# Fitting a minibinder to the lipoprotein Blc

The binder covers a surface of strands, loops and a short helical stretch, rich in aromatic side chains, on the outer membrane lipoprotein Blc from Alphaproteobacteria. All structures and binding outcomes here are computed, not measured.

Target sequence: MRFLPRLLFAGAVLALAGCNPAEVYPVGNANVPQPKKSVELNRYLGKWFEQARYEASFQKDCEGVTAEYTLKRDGNVRVVNTCRQGAVNSVSRSAEATAKMVEGSNGSKLKVTFVWPFEGDYWVLDRADDYSWSIVGEPSGRNLWLLTRSSRVSDRQYATLVKQAASLGYDVSLLRRTQQ

Starting binder, 76 residues: EFTEEAKEKKLEELLKLFNAIKKEEADEDDDDDDDDEPPIPKEEFAEMLKNIFGMMQVIIRLQGNPEKWEEFLKLN

The predicted pose of the binder on its target:
Amino acid sequence: MRFLPRLLFAGAVLALAGCNPAEVYPVGNANVPQPKKSVELNRYLGKWFEQARYEASFQKDCEGVTAEYTLKRDGNVRVVNTCRQGAVNSVSRSAEATAKMVEGSNGSKLKVTFVWPFEGDYWVLDRADDYSWSIVGEPSGRNLWLLTRSSRVSDRQYATLVKQAASLGYDVSLLRRTQQ
Amino acid sequence: EFTEEAKEKKLEELLKLFNAIKKEEADEDDDDDDDDEPPIPKEEFAEMLKNIFGMMQVIIRLQGNPEKWEEFLKLN
Repeated sequence: MRFLPRLLFAGAVLALAGCNPAEVYPVGNANVPQPKKSVELNRYLGKWFEQARYEASFQKDCEGVTAEYTLKRDGNVRVVNTCRQGAVNSVSRSAEATAKMVEGSNGSKLKVTFVWPFEGDYWVLDRADDYSWSIVGEPSGRNLWLLTRSSRVSDRQYATLVKQAASLGYDVSLLRRTQQ
Repeated sequence: EFTEEAKEKKLEELLKLFNAIKKEEADEDDDDDDDDEPPIPKEEFAEMLKNIFGMMQVIIRLQGNPEKWEEFLKLN
């Protein structure tokens, strides 16, 4: 339904069928916790490798996924996301965004914009004390990313990340492991 | 005139570009009838624009089509 927020369910009851975002993007966590750890931006900058994600229907076989965060002169963050479509040896494609820190979040929340005025929420729900891994989500519970500084992690390291995501309330059966 | 009206107009323009690329890709690739992508509905596209990696997919597909990429740049 293209709705009208005020008509979400009654006048738009039919809008919940077929076009309902819940059917396309299932809720993997109905109660996303507030981030509990502060994030020092200078320690969070640099390159991150995606180890797993909740896959949306529009994400065609992105492998080798990375995100690189650098500081801009205005104090905002430049985001460069890279994907190799189909396989890790495919040609890489990149997209650039700007992220703004959310005031009062102690660095744990960003708003990410690829195309103004559309913003995505970016919440660092948990991270390693040494910033070697990060678990990223957003308030709807429909998206989850497991990020690491190393491109490759052992199966044991991966299982530990998955267990940590489960402890935050996420349905880990929805995770798709990203090839690196 | 309202910010919401301008946002809605831009959503519709981006949606048109994205669906045009899907149609061109379908016309160029004739070996798979099962995977013809239907046009993405407006509500689904709006949710995709809120996903921090959803716009990466839009941009990557636009970059693969020089004419549509240039049209996208004019919107931004």

Each mutant is made from the parent sequence, meaning the best design so far. Replacements are always in the binder, and target residues are marked as such.

## The binder's tail and the target's W116 loop

The binder's terminal N76 only grazes target V115 and W116. Does N76→Q weaken predicted binding? No, it strengthens it, and this mutant becomes the parent sequence. Q76 hydrogen-bonds to the backbone of target W116, probably because an extra methylene brings its amide within reach.

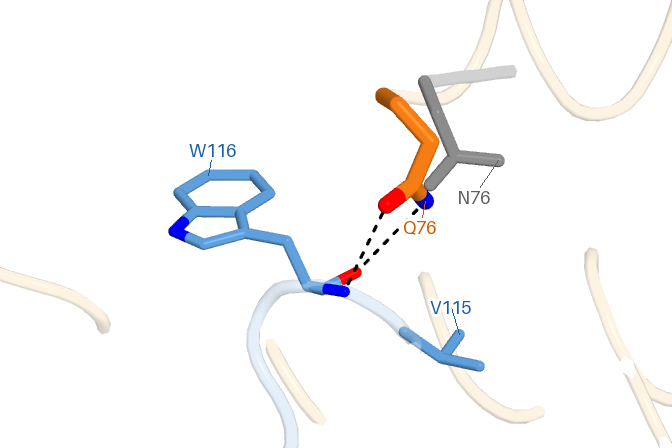
N76→Q beside target V115 and W116, with the old side chain gray, the new one orange and target residues blue. The close-ups each come from a single predicted structure, whose polar contacts are dashed; the description keeps to bonds found in a majority of the models.

Q76→A removes the amide that bonds to target W116. Does it give the target a stronger predicted partner? No, a weaker one. Alanine makes no lasting contact, which supports the value of that hydrogen bond.

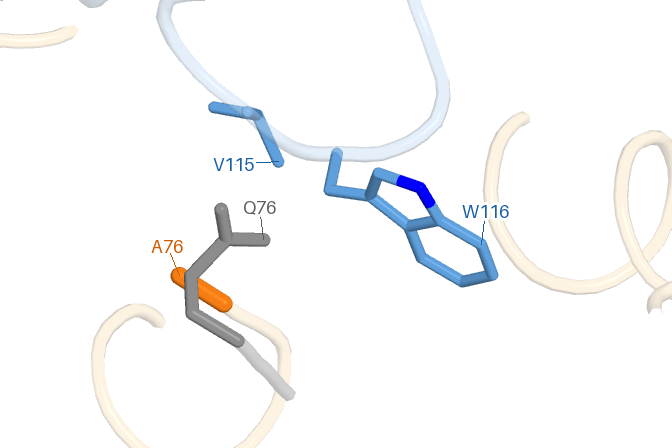
Q76→A beside target V115 and W116.

## The helices against the aromatic surface

L14 rests on target V115 and F118, E47 has no stable contact, and I52 lies against target V112, G120, Y122 and W145. Does L14→F/E47→Q/I52→E hurt or help predicted binding? It hurts greatly. The binder shifts: F14 keeps only target F118, Q47 meets target Y25, and E52 hydrogen-bonds to target N81 amid V112, F114 and Y122. Burying a carboxylate there may be costly, although no single replacement can be blamed.

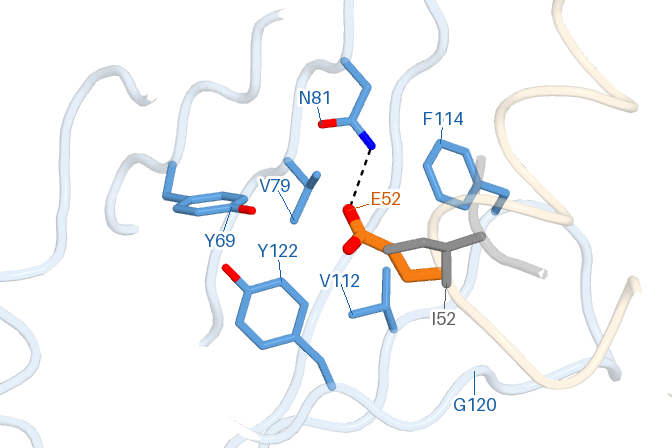
I52→E among target N81, V112, F114 and Y122.

M48 touches target F58, L49 touches target F118, and I60 brushes target R93. Would M48→F/L49→Q/I60→R be preferred over the parent sequence? No, the parent is predicted to bind far better. The mutant has no reliable placement, so its contacts offer no explanation. Less hydrophobic cover at 49, or repulsion between the two arginines, could contribute.

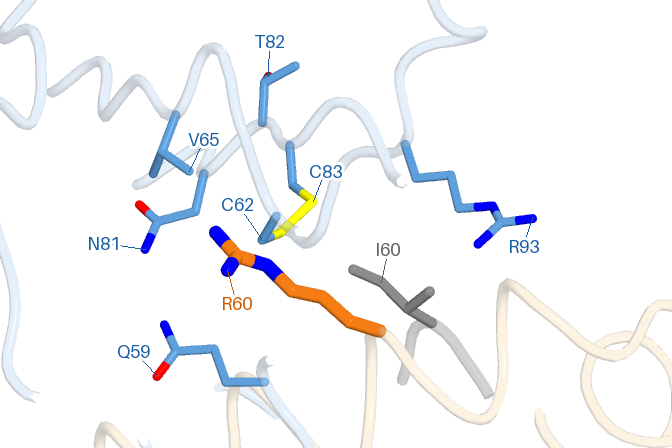
I60→R near target Q59, N81 and R93.

K10 lies along target W116, P117 and F118. Is the binder improved by K10→F? It appears not; predicted binding worsens. F10 trades target W116 for V115, while binder L14 loses target V115 and F118. A rigid ring may displace its neighbor where a flexible lysine fits.

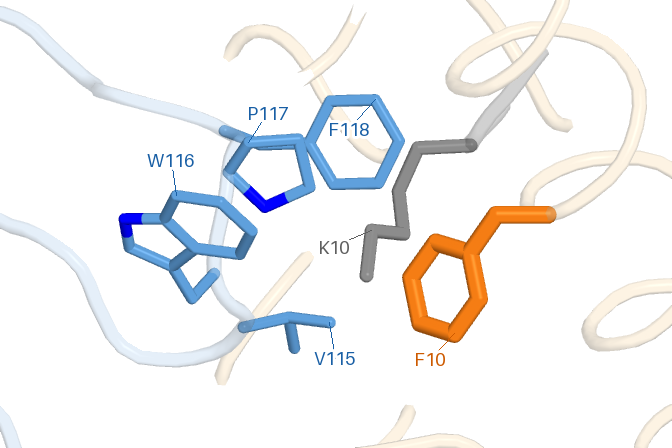
K10→F beside target V115, W116, P117 and F118.

F53 contacts target R53, Q59 and W145. Which is predicted to bind more tightly, F53→K or the parent sequence? The parent. K53 keeps target W145, reaches Y25 and N143, and hydrogen-bonds to the backbone of target Y54, but binder Q76 loses its hydrogen bond. The new contacts may not repay the cost of partly burying a charge.

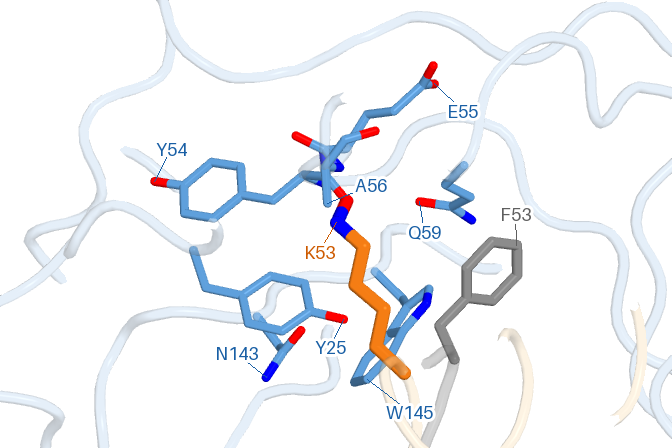
F53→K near target Y25, Y54, N143 and W145.

K10 lines target W116 through F118, M55 touches target F114, V115, F118 and E119, and M56 touches target N81 and F114. Does K10→I/M55→F/M56→Y weaken predicted binding? Yes, severely. No dependable binding arrangement emerges. Two adjacent rings may crowd a space that suits pliable methionines, but their effects cannot be separated from that of I10.

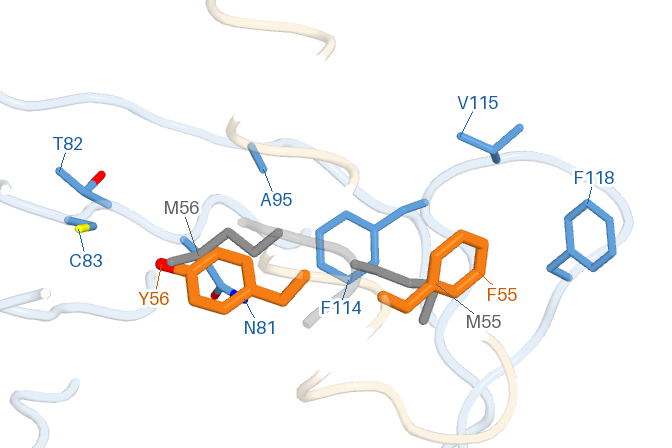
M55→F and M56→Y near target N81, A95, F114, V115 and F118.

M48 sits against target F58. Does M48→Q make a stronger predicted partner? No, a weaker one. Q48 keeps target F58 and adds Y25, yet binder L14, M55 and Q76 each lose an interaction with the target's W116 loop. An amide may suit the F58 ring less well than methionine does, unsettling the fit elsewhere.

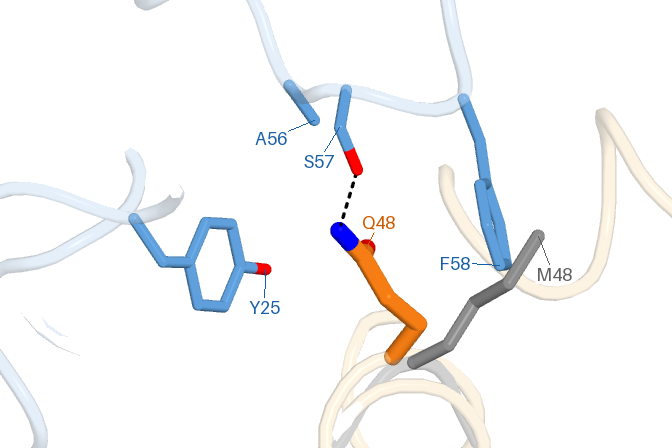
M48→Q beside target Y25 and F58.

M55 nestles against target F114, V115, F118 and E119. Does M55→K hurt or help? It hurts predicted binding badly, leaving no trustworthy model of the complex. Despite the nearby target E119, the site is mostly hydrophobic and probably cannot compensate a buried charge.

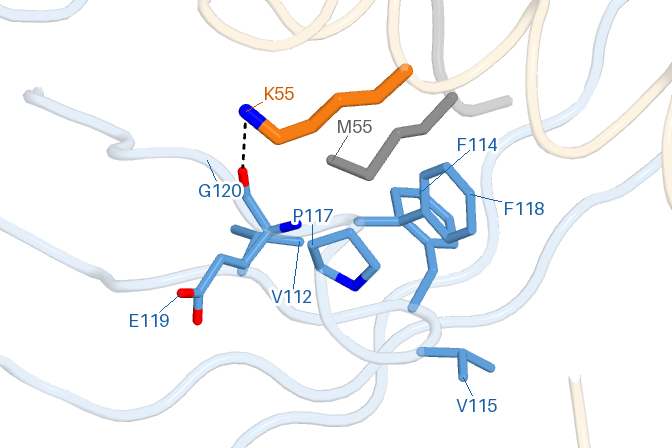
M55→K near target F114, V115, F118 and E119.

## Helix 3 and the loop leading into it

F53 still rests on target R53, Q59 and W145. Would F53→M be preferred for engaging the target? Yes, it is predicted to bind better and becomes the parent sequence. M53 keeps target Q59 and W145, though a few contacts disappear here and elsewhere, so the contacts alone do not explain the gain. Methionine may succeed by being more adaptable than phenylalanine without carrying lysine's charge.

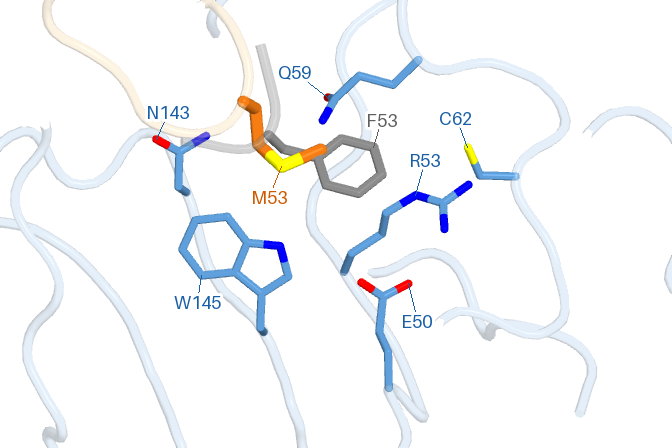
F53→M near target R53, Q59 and W145.

G54 has no persistent target contact. Is the binder improved by G54→M? It appears not; predicted binding falls sharply. M54 meets target Y25, A56, F58 and Q59, but the binder moves, and its L14 and L49 leave target V115. Glycine probably lets the helix approach more closely than a long side chain allows.

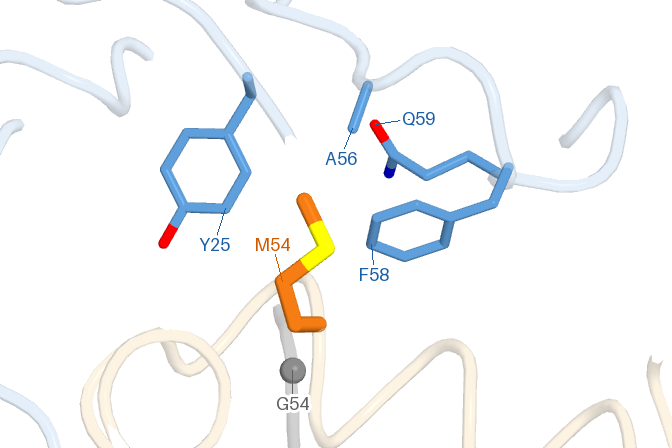
G54→M among target Y25, A56, F58 and Q59.

D36 makes no regular contact, I52 touches target V112, F114, G120 and Y122, and G64 skims target R93. Which is predicted to bind more tightly, D36→N/I52→P/G64→K or the parent sequence? The parent, by far. In a shifted complex, N36 stays free, K64 hydrogen-bonds to target Q85, and P52 gains target W145 but loses G120 and Y122. Proline may fill this hydrophobic site poorly, though the other replacements could share the blame.

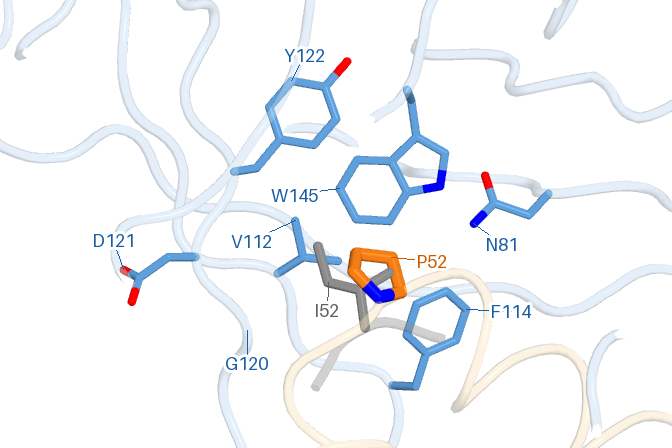
I52→P among target V112, F114, G120, Y122 and W145.

N51 hydrogen-bonds to target N143. Does N51→Y weaken predicted binding? Yes, drastically, and the binder finds no convincing position. Tyrosine is probably too bulky for this turn and cannot reproduce the short amide's hydrogen bond.

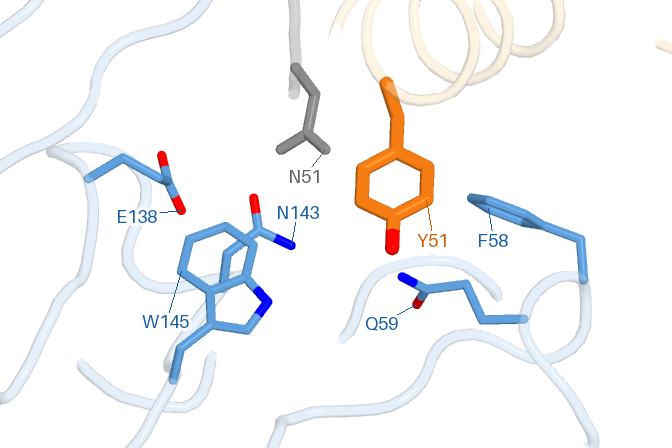
N51→Y near target F58, N143 and W145, with the mutant laid onto the earlier design's pose.

## Helix 1, the binder's loops and helix 3

F2 leans on target W116 and P117. Does F2→N give a stronger predicted partner? No, a much weaker one. N2 holds no steady contact, binder K10 loses target W116, and binder L14 and L49 lose target V115. The ring seems to help seat the binder on this loop, as aromatic groups often do against tryptophan and proline.

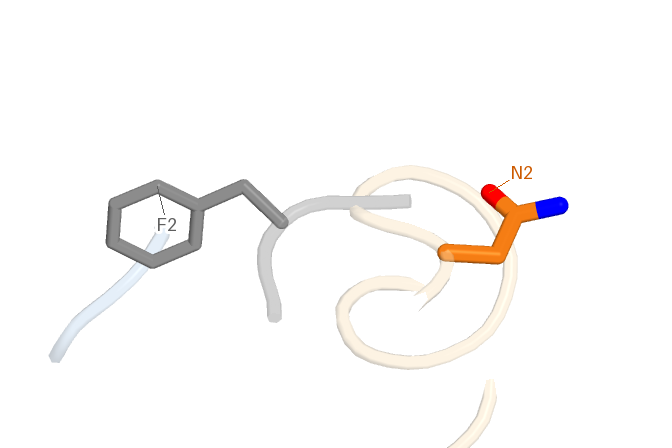
F2→N, with the old binder laid onto the new pose and no target residue close enough to draw.

D34 and P41 have no stable target contacts, while I59 touches target A95, F114 and V115. Does D34→L/P41→T/I59→V hurt or help predicted binding? It helps, and all three replacements enter the parent sequence. L34 and T41 remain unengaged, V59 keeps target A95 and F114, and binder E44 gains a hydrogen bond to target N20. A trimmer fit at 59 or an altered loop could be responsible, but no replacement is tested alone.

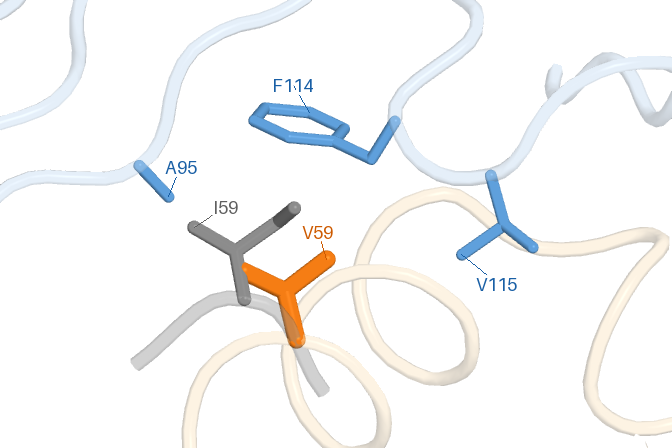
I59→V beside target A95, F114 and V115.

L17, in helix 1, does not consistently touch the target. Would L17→Y be preferred? No, the parent sequence is predicted to bind much better. Y17 makes no steady contact either, yet the binder shifts and its L14 loses target V115 and F118. The effect looks indirect, perhaps arising from disturbed packing between the binder's own helices.

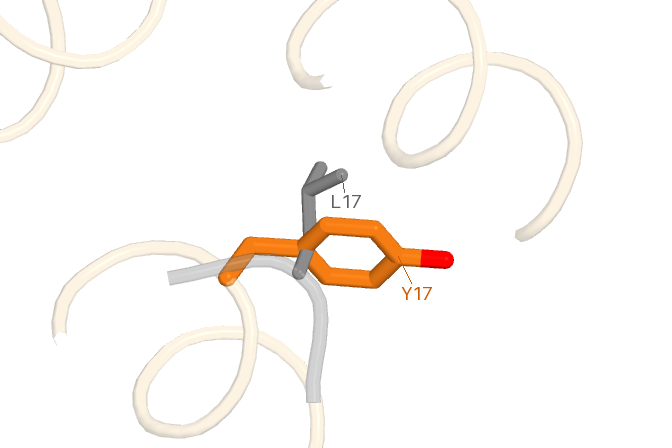
L17→Y, with no target residue close enough to draw.

L11 touches target F118, M55 contacts target T113, F114, V115, F118 and E119, and Q76 hydrogen-bonds to target W116. Is the binder improved by L11→A/M55→Q/Q76→N? It appears not; predicted binding is far worse, and the binder moves. A11 keeps target F118, Q55 hydrogen-bonds to the backbone of target F114, V115 and F118, and N76 scarcely reaches target W116. Asparagine at 76 is already predicted to trail glutamine, and the new hydrogen bonds may not offset the lost hydrophobic packing.

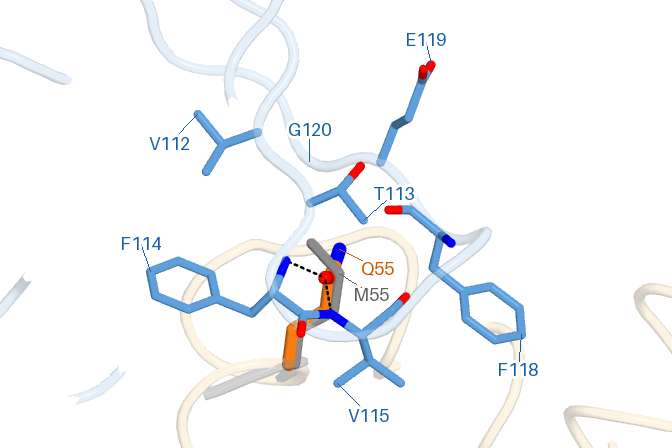
M55→Q beside target F114, V115 and F118.

## What this surface asks of a binder

The best design carries D34→L/P41→T/F53→M/I59→V/N76→Q. It is predicted to bind far better than the starting binder, with a confidently modelled interface.

Final sequence: EFTEEAKEKKLEELLKLFNAIKKEEADEDDDDDLDDEPPITKEEFAEMLKNIMGMMQVVIRLQGNPEKWEEFLKLQ

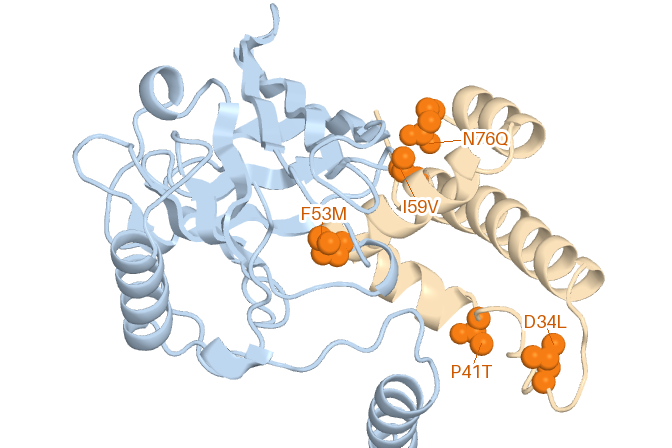
The final complex, with the target pale blue, the binder pale orange and side chains that differ from the start as orange spheres.

The predictions favor hydrophobic cover of the target's F114 to F118 loop, supplied by binder F2, L11, L14, L49 and M55, with flexible K10 alongside. Binder I52 and V59 provide branched aliphatic groups against target V112, Y122, A95 and F114. Methionine is the favored choice at binder 53, against target F58, Q59 and W145, with glycine beside it at 54. Around this core, binder amides supply hydrogen bonds: N51 to target N143, Q63 to the backbone of target S94, and Q76 to the backbone of target W116.

The predictions argue against positive charge at binder 53 or 55, polar replacements at 2 or 48, a shorter side chain at 76, and added bulk at 10, 17, 51 or 54, even where it brings new contacts.